Mutational analysis of a minibinder against a DUF1824 family protein

The binder covers one face of a β-sheet in a DUF1824 family protein from Cyanophyceae, where aromatic and aliphatic side chains lie among loops rich in aspartate and glutamate. Every structure and binding outcome described here is computed, and none has been measured.

Target sequence: MSPNLREKVHQAVEALLNDLSVDSFVLCVTRDFWDSYDENDFLDAYKEADKYYRESIIYVTEILGCNGAVIKRSENNFPSWLPVDEACFWYLDARTFVLYWEHEDKELPVVVWLYAFNPMLRSHRLFNYEIEE

Starting binder, 89 residues: MSRVDRAVERFSRRLGRPIRNASEVIEVFLELVNEGYTPYEIMRILSRLSGRDAALAHKLMTEAMRELKRTDPEASEVLREVIVLFLRQ

Predicted complex (target, then binder):
């Protein structure tokens, strides 16, 4: 059977819990759109990524032993720095885990990410990269 | 020591910190292409130079790819291959 989203999620969660210097893992990557484009292929890839995202919610929840909060961009508590329409959040002692999928560029695959940040000690916001320095 | 390790050491010294913007990605990437590194080797080097935030690395490399499309489309296609290798590792 498909081995392996559960195992990839397990490895990612364990790594993030055990090493606070690691911030993110790719859980899934869809097909590649290089050199061609069909609107239906995008829609199919988005359905695939959303399926993996929702399955990953289940697996992360099982490993952590607590429920995540699915939050949409329209809600007050969605971080402005996260450029997706929906994500799932687990508020843990050391860090917050966030799970989402995105399509950063039309020529690249759709990607399901698990990301961890510490809202108290360091702002490791996904888009807090160098603008001035 | 591999050529990947030597390149990482060389660019780490030059930058003094992890890569933090697309211009630095472009600079490193184009030097490596000019020196004949393969897309896989370039992926490994950029991954190590980007620190431990793979999501940030992905954003910076994607921005670099988009900038290169305007000025060096052939190089942009190579960087796209590097990004796909990075995501699939």

In the starting model, the binder's fourth helix runs from target Ser24 and Trp113 toward the loop spanning target Glu104 to Pro109. Its fifth helix meets the same loop, along with target Val29, Asp32 and Val111. All mutations are in the binder, and each variant is built on and compared with the current lead, initially the starting design.

1. E63I is predicted to leave binding where it was. Binder Glu63, in helix 4, only grazes target Tyr129, whereas isoleucine rests against it, as binder Lys59 now does. The loss of a salt bridge between binder Arg66 and target Glu104 may offset this packing. The mutation is not kept.

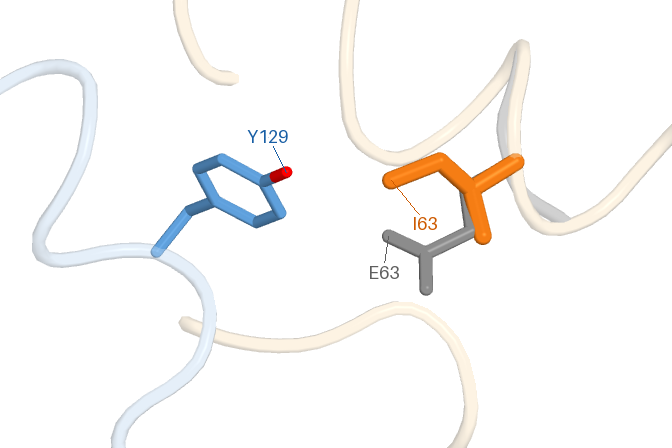
E63I beside target Tyr129, with the old side chain gray, the new one orange and target residues blue. Only one of the repeated predictions is pictured each time, with dashes for its possible hydrogen bonds; the text counts only contacts that most of the models share.

2. With L56N/H58L, predicted affinity worsens, and the pair is dropped. Binder position 56 stays peripheral, while Leu58 keeps the histidine's contact with target Trp113 but loses target Glu104. That glutamate also loses its salt bridges to binder Lys59 and Arg66, and binder Ala55 loses its backbone hydrogen bond to target Ser24. A weakened polar network along helix 4 is a plausible cause, though neither mutation can be singled out.

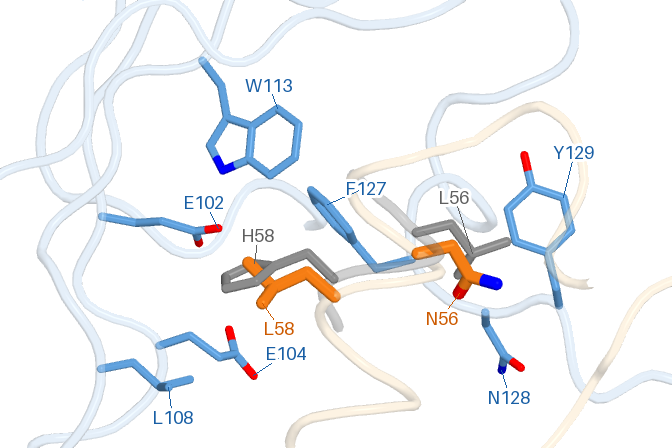
L56N/H58L with target Glu104, Trp113 and Asn128.

3. On introducing R80E, modelled binding falls sharply. Binder Arg80, in helix 5, forms a salt bridge with target Asp32, lies against target Trp34 and Glu107, and hydrogen-bonds to the latter's backbone. The variant cannot be placed reliably on the target, so its contacts are unknown, but glutamate would probably be repelled by these acidic neighbours. Arginine stays.

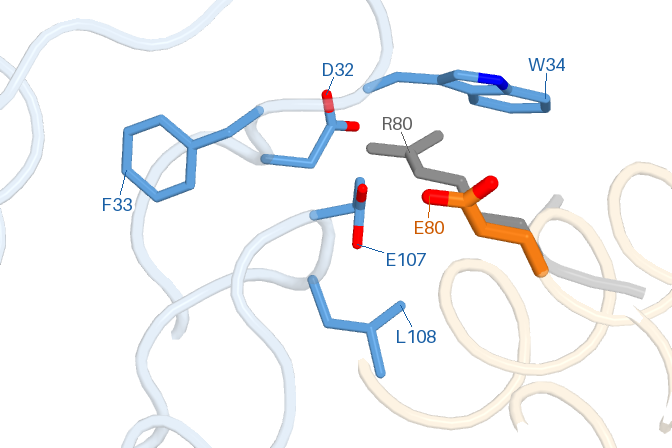
R80E with target Asp32, Trp34 and Glu107.

4. After A55R/M65K, the binder is expected to hold the target about as tightly as the current lead does. Both sites lie in helix 4. Binder Arg55 gives up alanine's contact with target Tyr115 but gains a hydrogen bond to target Tyr100 and a salt bridge to Glu102. Binder Lys65 pairs with target Asp105 and Glu107, losing methionine's contact with target Leu108. Lost packing and the cost of desolvating charges may cancel the gains, and neither mutation is adopted.

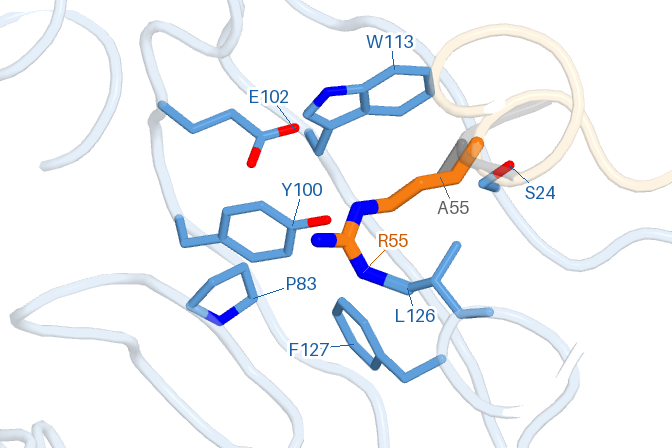
A55R with target Tyr100, Glu102 and Trp113.

5. In predicted binding, D53K/R80V is a large step backward and is discarded. Binder Asp53, in the loop before helix 4, sits near target Asp23 and hydrogen-bonds to target Tyr115. No trustworthy complex emerges for the variant. Since both substitutions of binder Arg80 coincide with a severe loss, removal of the arginine is the likelier cause, although Lys53 may contribute.

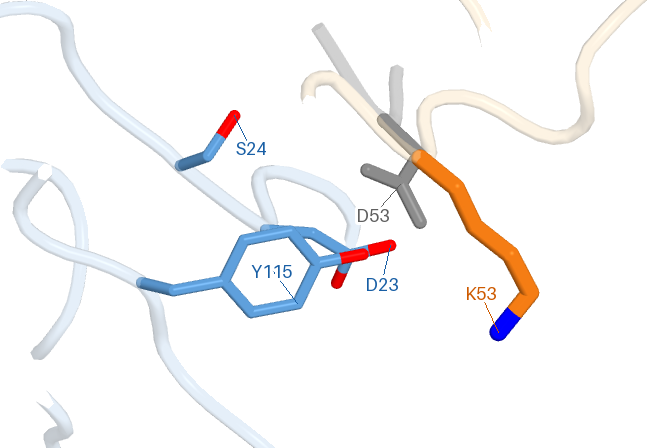
D53K with target Asp23, Ser24 and Tyr115.

6. V84A is expected to weaken the complex. Binder Val84, in helix 5, lightly brushes target Asp32, Leu108 and Pro109. Alanine makes no lasting contact, and binder Arg88 no longer rests on target Val29. The valine, which is retained, may fill space that supports the packing around it.

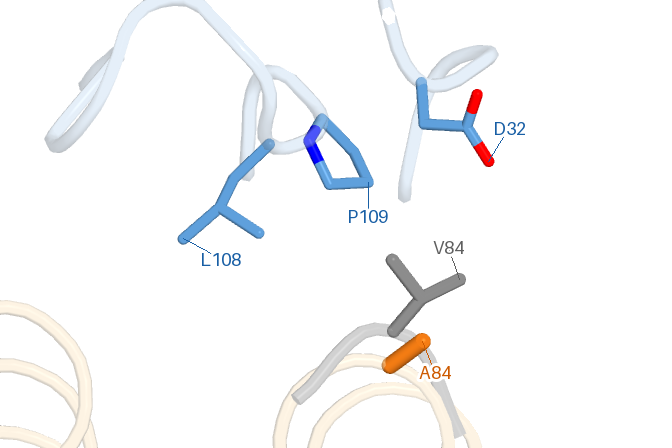
V84A with target Asp32, Leu108 and Pro109.

7. S50F/A55L shifts computed binding favorably, and this variant becomes the current lead. Binder position 50, in helix 3, has no persistent target contact as either residue. Binder Leu55 preserves the backbone hydrogen bond to target Ser24 and the packing against target Trp113 and Tyr115, and also reaches target Leu126. Fuller coverage of this hydrophobic patch could explain the gain, but the pair does not separate the two contributions.

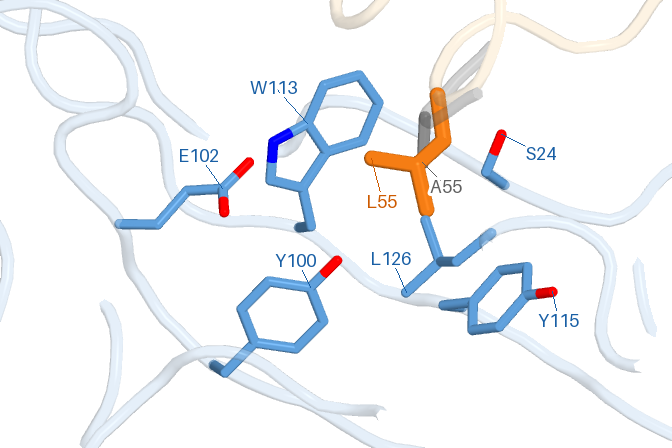
A55L with target Ser24, Trp113, Tyr115 and Leu126.

8. With A54P/L56K, predicted affinity is maintained. At the start of helix 4, binder Pro54 lacks the amide hydrogen that alanine can donate to target Ser24, but it nestles against that serine and target Trp113. Binder Lys56 loses leucine's glancing contact with target Tyr129. Proline is often tolerated in a helix's first turn, which may help here. The current lead stands.

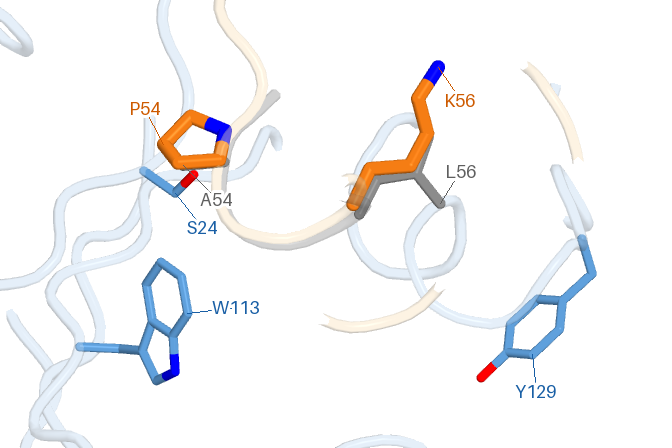
A54P/L56K with target Ser24, Trp113 and Tyr129.

9. On introducing E63G, modelled binding stays put, and the mutation is set aside. Binder Glu63 has no stable target contact in the current lead, and glycine only skims target Ile131. Elsewhere, packing is gained at target Leu126 and Phe127 while contacts with target Arg125 and Asp105 are lost. Together with E63I, this suggests that the side chain matters little.

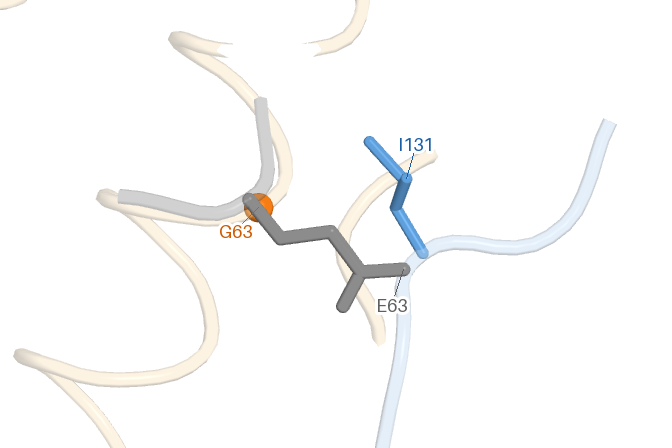
E63G with target Ile131.

10. After K59W, the binder is predicted to hold the target more loosely than the current lead does. Binder Lys59, in helix 4, forms salt bridges with target Glu102 and Glu104. Tryptophan keeps the contact with target Tyr129 but offers the acidic pair only a hydrogen bond to Glu104. A positive charge appears better suited to this site, and lysine remains.

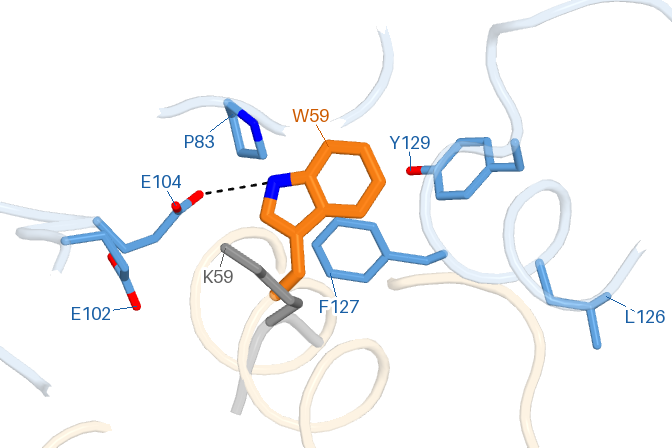
K59W with target Glu102, Glu104 and Tyr129.

11. In computed binding, D53N is an improvement and is carried forward. Before the change, binder Asp53 has a salt bridge to target Arg125 but lies close to the like charge of target Asp23. Neutral asparagine forfeits the bridge and settles against Asp23. Relief of repulsion apparently outweighs the lost ion pair.

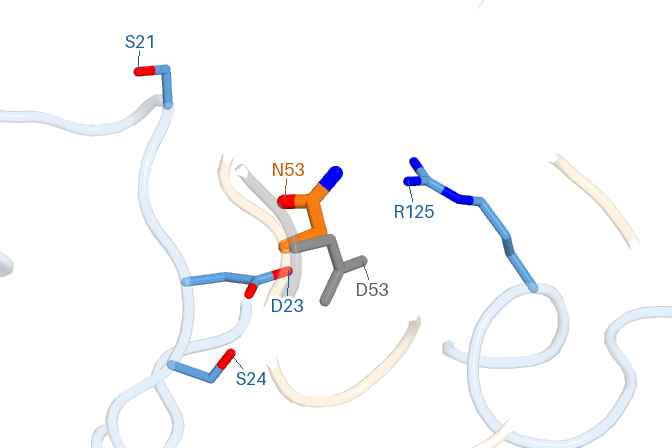
D53N with target Asp23 and Arg125.

12. L87M is expected to weaken the complex and is not kept. Binder Leu87, in helix 5, touches target Val29, Pro109 and Val111, whereas methionine retains only the last two. Branched leucine probably fits this nonpolar cluster better than a linear, more flexible chain.

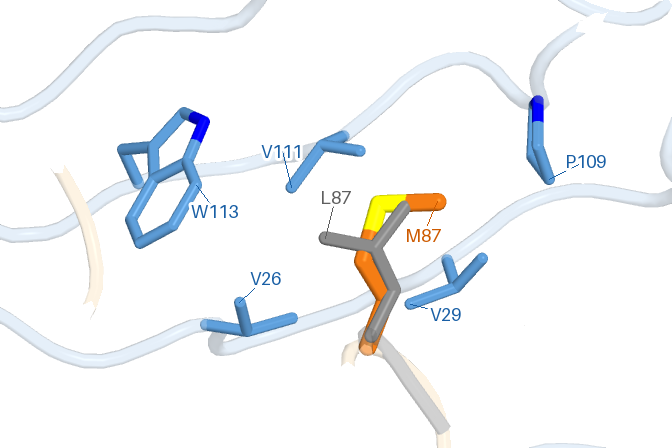
L87M with target Val29, Pro109 and Val111.

13. L55F shifts predicted binding very unfavorably and is discarded. Binder Phe55 keeps its contacts with target Ser24 and Trp113 and adds target Tyr100, Leu126 and Phe127, but loses Tyr115. These contacts alone do not explain so large a decline, although the rigid ring may fit poorly among the target's aromatic side chains.

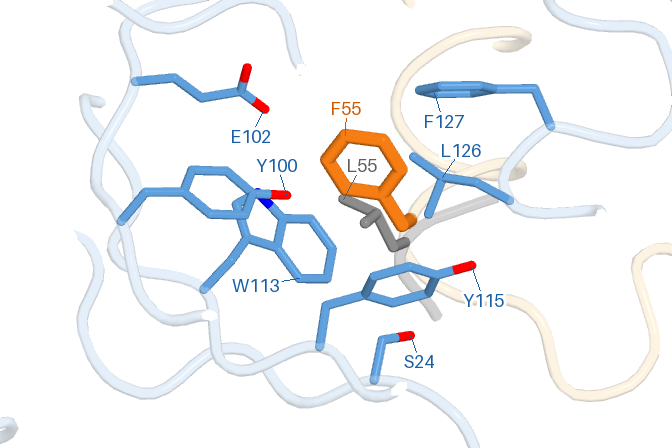
L55F with target Tyr100, Trp113, Tyr115 and Phe127.

14. With L55M/L56R, computed affinity worsens, so the current lead is unchanged. Binder Met55 retains leucine's contacts and adds packing against target Ser24, Tyr100 and Leu126, while binder Arg56 merely grazes target Tyr129. Binder His58 loses contact with target Glu104. Methionine's flexibility may carry a cost, but its effect cannot be separated from the arginine's.

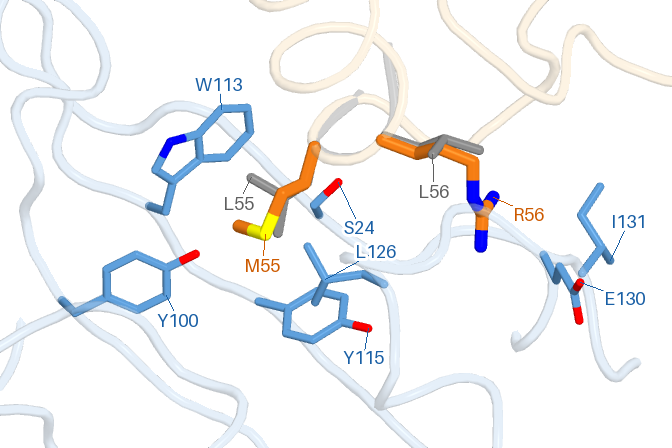
L55M/L56R with target Tyr100, Trp113, Tyr115 and Leu126.

15. On introducing L55A, modelled binding goes down. Binder Ala55 still meets target Ser24 and Trp113 but no longer reaches target Tyr115. Because binder Phe50 remains in place, this reversion isolates a contribution from Leu55, probably through hydrophobic packing. Leucine is retained.

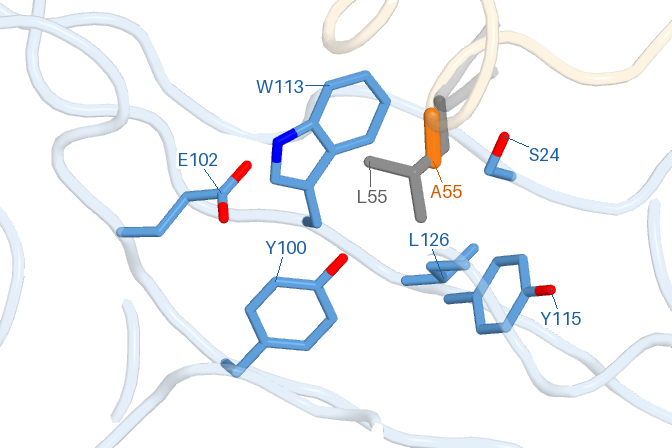
L55A with target Ser24, Trp113 and Tyr115.

16. After H58Y, the binder is predicted to hold the target more tightly than the current lead does, and the mutation is adopted. Binder Tyr58, in helix 4, preserves histidine's contacts with target Glu104 and Trp113 and extends to target Leu108. A larger ring with a polar tip seems suited to this boundary between charged and nonpolar surface, where leucine in variant 2 had lost Glu104.

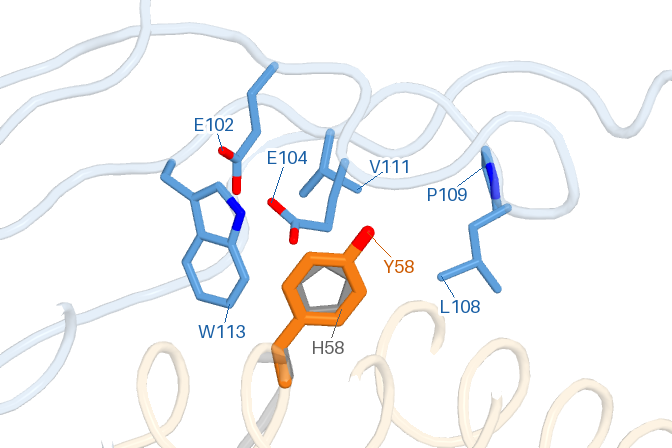
H58Y with target Glu104, Leu108 and Trp113.

The best design overall carries S50F/D53N/A55L/H58Y. It is predicted to bind far better than the starting design, and its interface is modelled with confidence.

Final sequence: MSRVDRAVERFSRRLGRPIRNASEVIEVFLELVNEGYTPYEIMRILSRLFGRNALLAYKLMTEAMRELKRTDPEASEVLREVIVLFLRQ

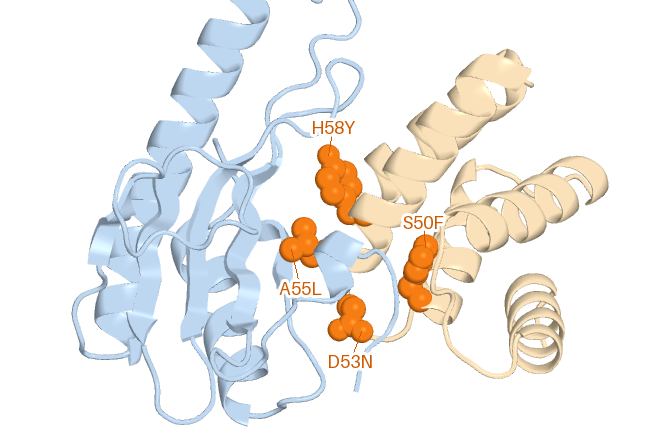
The final complex, with the target pale blue, the binder pale orange and side chains that differ from the start shown as orange spheres.

The predictions favor a binder that covers target Trp113 with well-fitted side chains while the backbone at binder positions 54 and 55 hydrogen-bonds to target Ser24. Leucine is preferred at binder position 55, where alanine seems too small and phenylalanine fares much worse despite touching more residues. Tyrosine is preferred at position 58. On helix 5, binder Val84 and Leu87 suit the surface around target Pro109 better than alanine and methionine, respectively.

Around this core, the predictions favor respecting the target's negative charge: binder Lys59 facing target Glu102 and Glu104, binder Arg80 against target Glu107, and a neutral Asn53 on the binder beside target Asp23. Removing either positive residue, or placing an acid at position 53 or 80, is best avoided, although extra salt bridges do not necessarily help. Binder position 63 appears tolerant, and the separate value of binder Phe50 remains unknown.